# Editing a minibinder against a restriction endonuclease

The target is a restriction endonuclease from Pseudomonadota.

Target sequence: MNFTVYDHCGGLAAVPTASRHEIERAIHSCSITPARGKAREIGSTIVAGLVKHGWSGKVKLARDSKITITSSKNSIGLCLQTGNMARLYADLLKLQQMFLNKAIKAGVMVVPTRTAAKCLGDNIAHANRLQSELEIFRAVIHMPLIVLAID

Starting binder sequence: GLSKKERATMKMLSIIRLAVKLSTNLGLDFDFDDFDFDYDYDDGEDNEEANEKLRDRLKSVKEKAKEKHPEAFNSVMEEVREFMEAAQ

In silico complex, binder last:
């Protein structure tokens, strides 16, 4: 799949180039075309690619917490989201809390482009809306963050 | 000011932020994967029914947090209240 990179609060400076390239290779190795009913397969394929590059499975926000993010490596937290905007904001707030607790130094958010979201279904979150809203809510989401928009 | 859609997003953000802080800082059992986030952002609705569903799910979590960690719970609630006031 192709991708576009968006920077928020210095995410590009905070995420090591090698770590970013591993994520981008996992995305690029996914050959699934976005279509209705394909969101889960796209997500699992990209996560499998991350694991091949040494990224973890699900990571708890804290020892006693049952909420998780998608993956982590070298203090970089990653969420992949193909659901609605509420689930996307839940992921961002999880990453922001881990940053406040010093469990991560930067976040990565993998989400569809607007075009891919329309192909995947109704009410699918996408990067174009997120970018405009991140500036409005910068006081809440202020961790170094990269948004990778996939299509 | 904020648009109608942005105000609806702000309400949702405050509820989710509370859930994350209670779960992470106080070790309470809330699982976002089991929760049906029935929100629709494409038609411009404020999603108040979905917000009430999320608030109802958090009601027992808040009660347990207040019992187990009353001072930490009060601190989290004040943070969330201050966030809501600043956003209006």
């Amino acid at each position: 799949m192709n991708f576009t990179v968006y920077d928020h609060c210095g995410g590009l400076a905070a995420v090591p180039t090698a770590s970013r390239h591993e994520i981008e290779r996992a995305i690029h190795s996914c050959s699934i075309t976005p279509a209705r009913g394909k969101a889960r397969e796209i997500g699992s394929t990209i996560v499998a690619g991350l694991v091949k590059h040494g990224w973890s499975g699900k990571v708890k926000l804290a020892r006693d917490s049952k909420i998780t993010i998608t993956s982590s490596k070298n203090s970089i937290g990653l969420c992949l989201q193909t659901g609605n905007m509420a689930r996307l904001y839940a992921d961002l707030l999880k990453l922001q809390q881990m940053f406040l607790n010093k469990a991560i130094k930067a976040g990565v958010m993998v989400v569809p482009t607007r075009t891919a979201a329309k192909c995947l279904g109704d009410n699918i979150a996408h990067a174009n809306r997120l970018q405009s809203e991140l500036e409005i809510f910068r006081a809440v989401i202020h961790m170094p963050l990269i948004v990778l928009a996939i299509d | 000011g904020l648009s109608k859609k942005e105000r609806a997003t702000m309400k949702m953000l405050s509820i989710i932020r509370l859930a994350v802080k209670l779960s992470t800082n106080l070790g309470l059992d809330f699982d976002f994967d089991d929760f049906d986030f029935d929100y629709d952002y494409d038609d411009g609705e404020d999603n108040e029914e979905a917000n009430e569903k999320l608030r109802d799910r958090l009601k027992s979590v808040k009660e347990k947090a207040k019992e187990k960690h009353p001072e930490a719970f009060n601190s989290v609630m004040e943070e969330v209240r201050e966030f809501m006031e600043a956003a209006q």

Every structure and binding outcome here is computed, and none has been measured.

## Round 1: Y41F

Y41F is a predicted gain for binding. In the binder's loop, Phe41 keeps the tyrosine's contacts with target Met85, Ala86 and Arg129, retains its backbone hydrogen bonds to Asn123 and Arg129, and also meets Asn84. Only a hydroxyl is removed, which suggests that this site prefers a less polar ring. The variant becomes the running best.

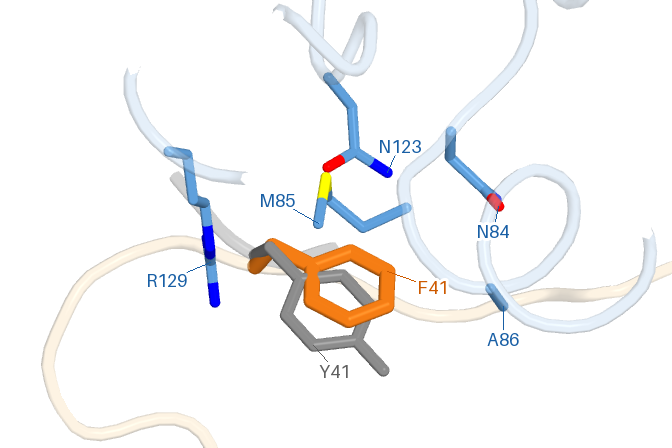
Y41F, with the old side chain gray, the new one orange, and target Asn84, Met85, Ala86, Asn123 and Arg129 blue. Dashes in these pictures mark polar contacts in a single prediction; some don't hold up in repeat predictions, and the text doesn't count them.

## Round 2: L13M/V20I

The sequence containing L13M/V20I is predicted to bind more tightly. On the binder's first helix, Met13 keeps target Tyr89 and Phe137 and adds Leu93, while Ile20 inherits valine's contacts with target Ile67, Leu93, Lys94 and Gln97. Longer or bulkier side chains may fill this largely nonpolar surface better, though neither edit can be credited alone. Both are carried forward.

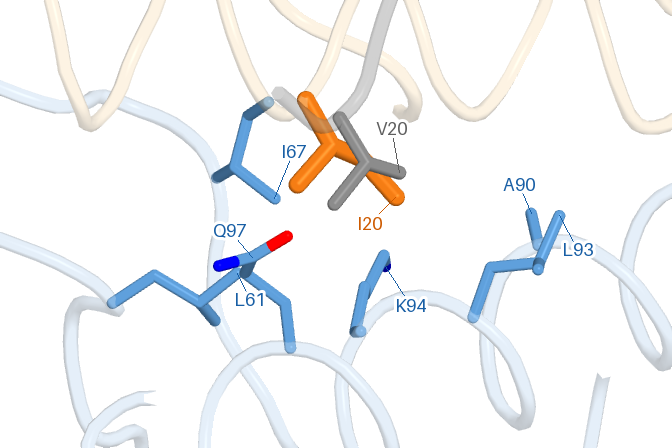
V20I among target Leu61, Ile67, Ala90, Leu93, Lys94 and Gln97.

## Round 3: M13Y

If M13Y is introduced, the predicted verdict for binding is severe impairment. Binder Tyr13 touches target Tyr89, Leu93 and Phe137, as methionine does, and reaches Val140 too, so lost contacts are no explanation. A rigid, polar-tipped ring may fit less comfortably than a flexible chain. Met13 stays.

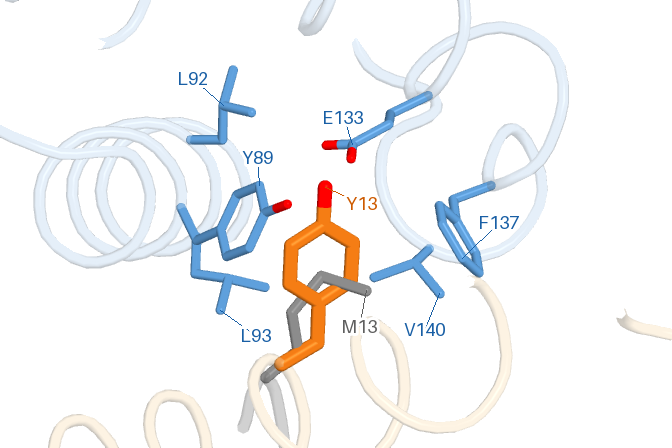
M13Y beside target Tyr89, Leu92, Leu93, Glu133, Phe137 and Val140.

## Round 4: D31K

D31K is a large predicted loss for binding. Asp31 in the binder's loop rests against target Lys66, whereas lysine finds no lasting partner, plausibly because like charges repel. The binder shifts, losing the backbone hydrogen bond from its Phe32 to target Arg87 and the salt bridge from its Asp33 to target Lys58. The edit is dropped.

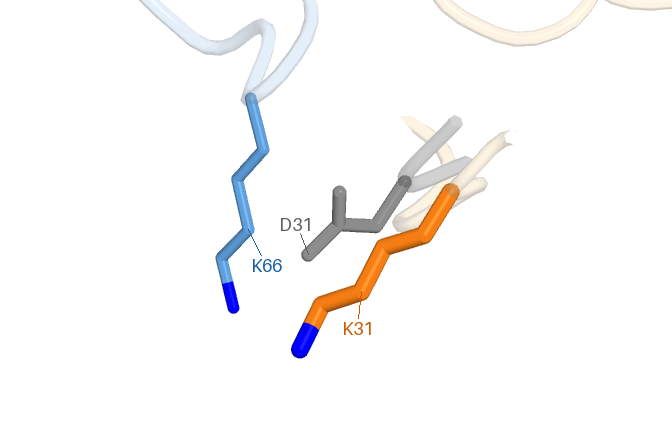
D31K near target Lys66.

## Round 5: L2R/M12S/S23T/Y39W

The sequence containing L2R/M12S/S23T/Y39W is expected to bind far more loosely. On the binder's first helix, Ser12 gives up methionine's packing against target Ala86 and Tyr89, and Thr23 lacks serine's hydrogen bond to target Ser65. In the loop, Trp39 still meets target Ala86 but loses the backbone bond to Asn123. New hydrogen bonds, including that from binder Arg2 to the backbone of target Ile136, apparently cannot compensate. No single cause is isolated, and the running best stands.

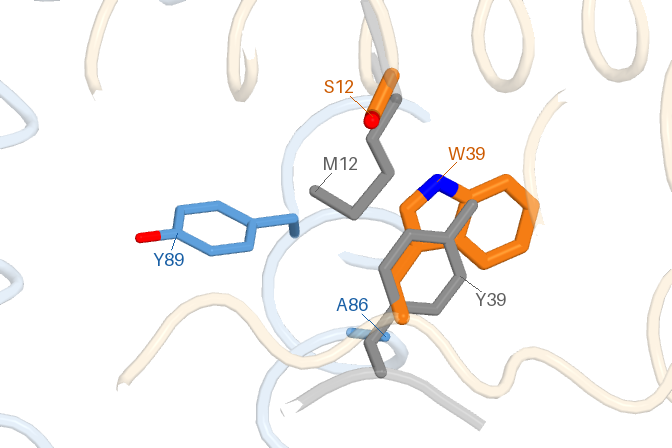
Y39W and M12S with target Ala86 and Tyr89.

## Round 6: I16N/I20S/S23V/F41V

With I16N/I20S/S23V/F41V, the computed verdict is greatly impaired binding, and the binder cannot be placed reliably. In the running best, binder Ile16 and Ile20 cover the surface around target Leu93, Ser23 bonds to target Ser65, and Phe41 lies against target Met85. The edits remove both nonpolar bulk and a hydrogen-bonding hydroxyl, either of which could matter. None is kept.

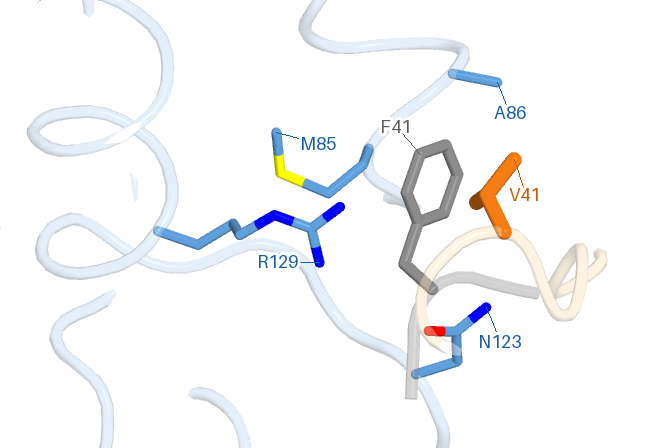
F41V near target Met85, Ala86, Asn123 and Arg129.

## Round 7: M12L

M12L is predicted to be roughly binding-neutral. Binder Met12 spans target Ala86 and Tyr89, while the shorter, branched leucine reaches only Ala86. In this design, that reduced nonpolar contact seems sufficient. The running best retains methionine.

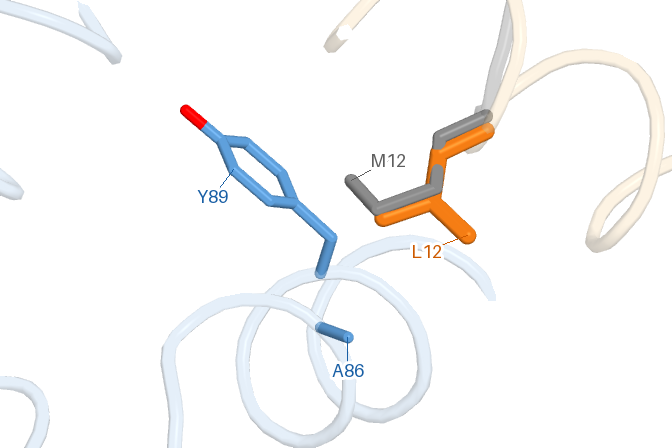
M12L beside target Ala86 and Tyr89.

## Round 8: K21L

The sequence containing K21L binds more tightly in the prediction. Lys21, on the binder's first helix, hydrogen-bonds to target Gln97. Leucine only grazes that residue, and binder Arg17 takes over the bond. The exchange may suit the helix, but the loop loses links to target Lys58, Lys66 and Arg87, so the contacts do not fully explain the gain. K21L joins the running best.

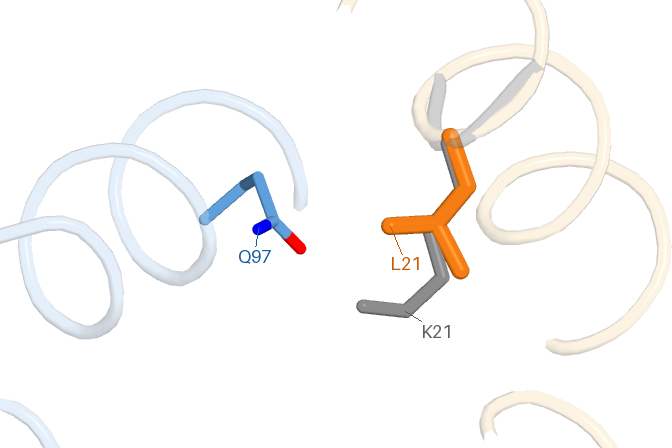
K21L next to target Gln97.

## Round 9: D40P

If D40P is introduced, binding is expected to suffer severely. Asp40 in the binder's loop only brushes target Asn123, and proline makes no persistent contact. Yet the binder moves, and its Asp29 loses a salt bridge to target Lys66. Proline restricts the backbone and lacks an amide hydrogen, so it may disturb the loop's shape. Asp40 stays.

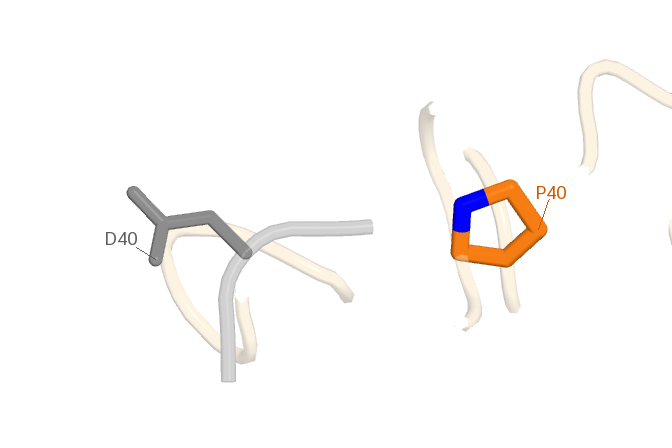
D40P, with the old binder laid onto the new pose and no target residue near enough to draw.

## Round 10: E6K/S23L

E6K/S23L is a large computed loss for binding, leaving no dependable bound arrangement. In the running best, binder Glu6 lies against target Ile136 and Phe137, while Ser23 touches target Ile67 and hydrogen-bonds to Ser65. The charge reversal, the replacement of a small hydroxyl-bearing residue with bulky leucine, or both may be responsible. Neither is adopted.

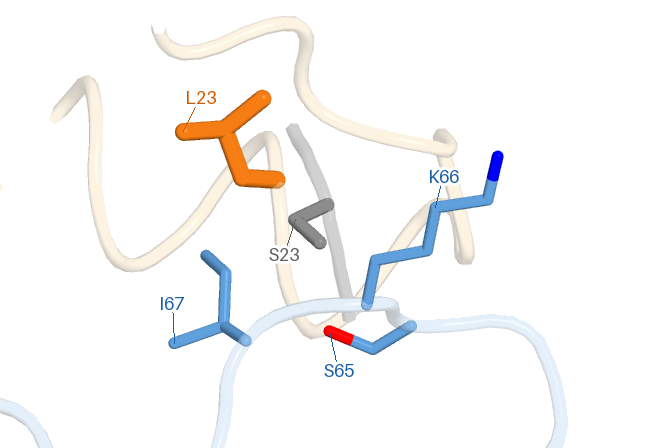
S23L laid onto the earlier design's pose, near target Ser65, Lys66 and Ile67.

## Round 11: M12Y/Y39T

The sequence containing M12Y/Y39T is predicted to bind about as tightly as the running best. Binder Tyr12 preserves the packing against target Ala86 and Tyr89 and adds a hydrogen bond to the Ala86 backbone. Binder Thr39 merely skims target Asn84 and Asn123, giving up tyrosine's packing and backbone bond. A gain may offset a loss, or both effects may be small. The pair is not carried forward.

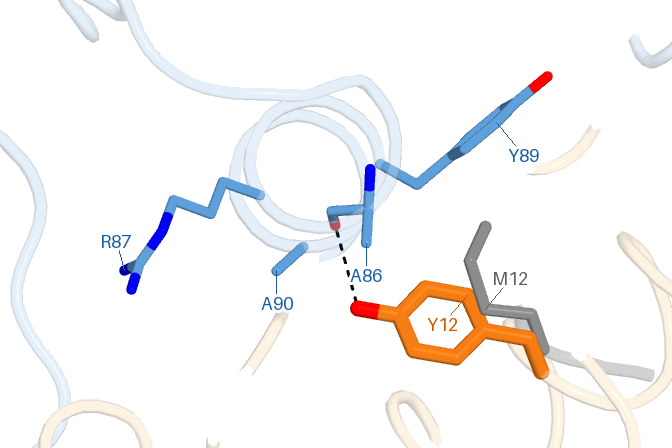
M12Y with target Ala86, Arg87, Tyr89 and Ala90.

## Round 12: R17K/T24V/F35L/A87M

If R17K/T24V/F35L/A87M is introduced, the modelled verdict for binding is improvement. On the binder's first helix, Lys17 maintains the hydrogen bond to target Gln97, and Val24 keeps target Leu61 while releasing Ala62. In the loop, Leu35 trades phenylalanine's contact with target Ala90 for Ala86 and forms backbone hydrogen bonds to Asn84 and Arg87.

On the third helix, binder Ala87 scarcely reaches target Val140, but methionine settles against both Val140 and Phe137. Binder Asp42 also gains a backbone bond to target Arg129. Wider nonpolar coverage and a better-seated loop may both contribute, though their shares cannot be separated. All four edits enter the running best.

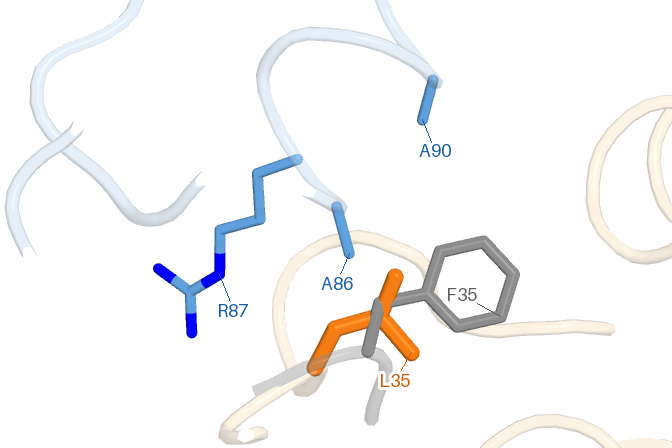
F35L beside target Ala86, Arg87 and Ala90.

## Round 13: D40P

D40P, made on the updated running best, is again a large predicted loss for binding. Binder Asp40 has only a glancing contact with target Met85, yet with proline no convincing complex emerges. As in round 9, backbone geometry is a likelier cause than the missing side-chain contact. The edit is discarded.

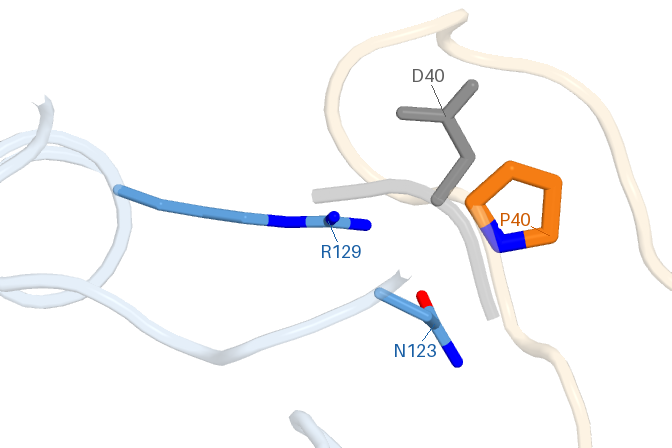
D40P near target Asn123 and Arg129.

## Round 14: M12L

The sequence containing M12L is now expected to bind far more loosely, and its position on the target is uncertain. Binder Met12 by this stage touches target Met85 as well as Ala86 and Tyr89. The same edit is neutral in round 7, so the intervening changes may have made methionine's reach or flexibility more important. Met12 remains.

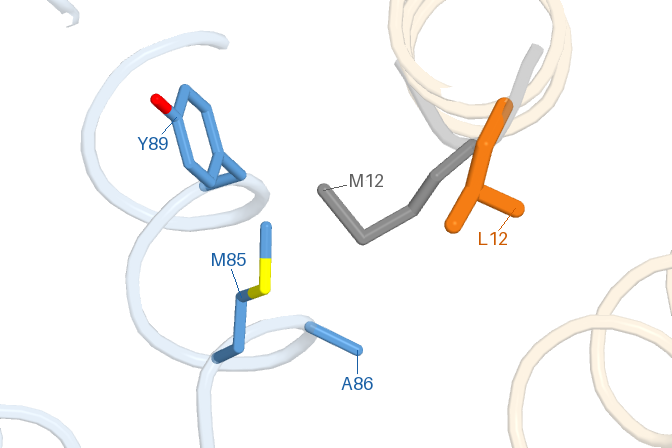
M12L laid onto the earlier design's pose, with target Met85, Ala86 and Tyr89.

## Round 15: I20S/F30I/L35Y/F83Y

With I20S/F30I/L35Y/F83Y, the predicted verdict is severely impaired binding, with no trustworthy placement. Before the edits, binder Ile20 lies among target Ile67, Leu93, Lys94 and Gln97, and binder Phe30 brushes Ile67. Binder Leu35 and Phe83 meet target Ala86 and the Leu93–Val140 patch, respectively. Adding hydroxyls at these nonpolar contacts is plausibly costly. I20S also features in round 6, but is never tested alone. The running best is unchanged.

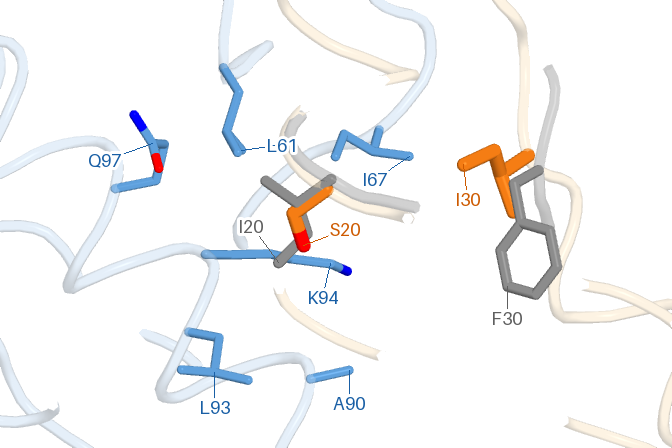
I20S and F30I laid onto the earlier design's pose, among target Leu61, Ile67, Ala90, Leu93, Lys94 and Gln97.

## Round 16: N51A

N51A is a predicted loss for binding. Neither asparagine nor alanine at this site on the binder's second helix holds a contact with the target. Even so, binder Thr9 and Met12 lose target Met85, and binder Asp42 loses its backbone bond to target Arg129. The effect is presumably indirect, perhaps through the binder's own fold. Asn51 is retained.

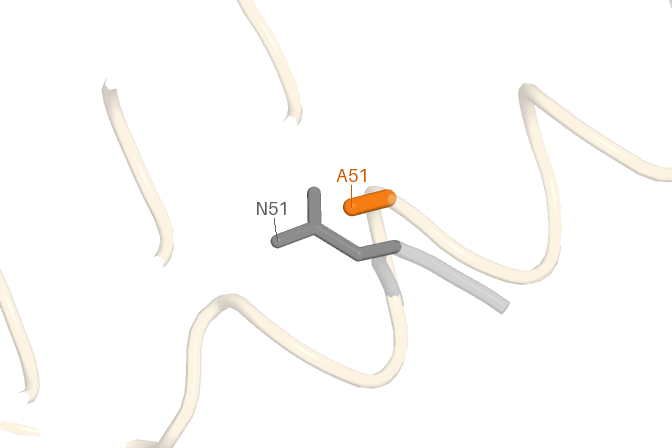
N51A, with no target residue close enough to show.

## Round 17: K17L/D40P

The sequence containing K17L/D40P is computed to bind more loosely. Binder Leu17 touches target Gln97 but cannot supply lysine's hydrogen bond, and Pro40 grazes target Asn123 and Arg129 in place of Met85. The first helix sheds some packing, although binder Asp29 regains its salt bridge to target Lys66. Proline's earlier results make it a suspect, leaving the effect of K17L unresolved. Both are set aside.

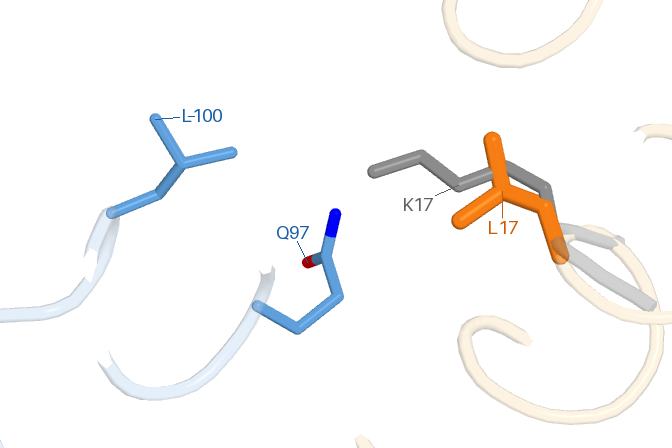
K17L beside target Gln97 and Leu100.

## Round 18: Y39K

If Y39K is introduced, the expected verdict for binding is severe impairment, and no clear docking arrangement remains. Tyr39 in the binder's loop covers target Met85 and Ala86, a nonpolar patch that probably accommodates a charge poorly. Threonine is tolerated alongside M12Y in round 11, so a ring may not always be needed. Tyr39 stays.

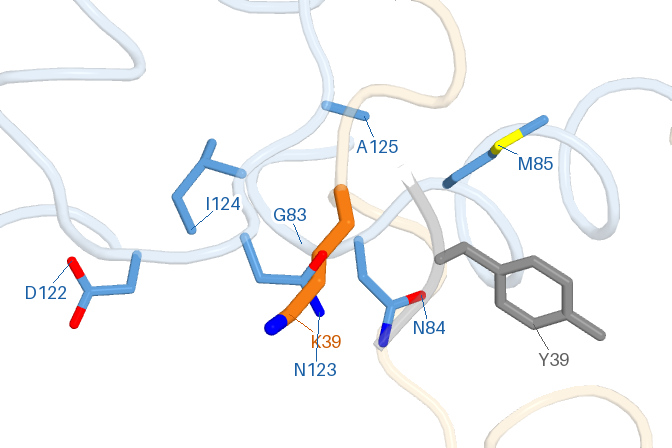
Y39K laid onto the earlier design's pose, near target residues including Asn84, Met85, Asp122 and Asn123.

## Round 19: D38L

D38L is a large modelled loss for binding. Asp38 in the binder's loop makes only light contact with target Asn123, which does little to explain why the variant cannot be positioned with confidence. Aspartate may support the loop's shape or its exposure to water. The edit is not kept.

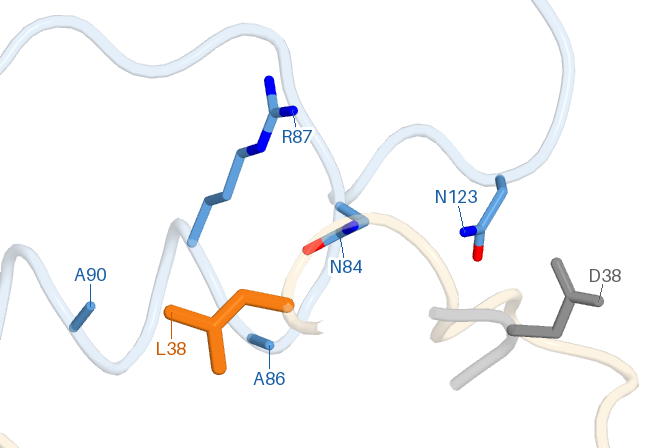
D38L laid onto the earlier design's pose, near target Asn84, Ala86, Arg87, Ala90 and Asn123.

## The best design

The design from round 12 is the best overall. It carries L13M/R17K/V20I/K21L/T24V/F35L/Y41F/A87M and is predicted to bind far better than the starting sequence, through a confidently modelled interface.

Final binder sequence: GLSKKERATMKMMSIIKLAILLSVNLGLDFDFDDLDFDYDFDDGEDNEEANEKLRDRLKSVKEKAKEKHPEAFNSVMEEVREFMEAMQ

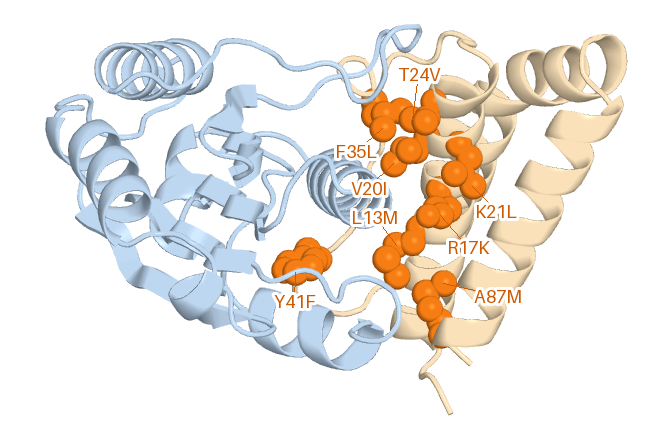
The final complex, with the target pale blue, the binder pale orange and side chains that differ from the start as orange spheres.

## What this target wants from a binder

The predictions favor a nonpolar helical face laid across target Ala86, Tyr89, Ala90, Leu93 and Phe137. Binder Met12, Met13, Ile16 and Ile20 supply it, and Phe83 and Met87 extend the coverage to target Val140. Shape appears to matter as well as size: tyrosine is disfavored at binder position 13, and tolerance of leucine at 12 depends on the surrounding sequence.

Beside that face, the favored design places a hydrogen-bond donor at binder position 17 for target Gln97, a small serine at 23 for target Ser65, and leucine in preference to lysine at 21. Its loop uses Leu35, Tyr39 and Phe41 to cover target Met85 and Ala86, while backbone hydrogen bonds tie it to target Asn84, Arg87 and Arg129. Several of these choices are supported only by grouped edits.

The predictions argue against lysine at binder positions 31 and 39, leucine at 38, proline at 40 and alanine at 51, and against combinations that make the nonpolar face smaller and more polar. They favor preserving Asp38, Asp40 and Asn51, which have little or no contact with the target but may hold the binder in shape.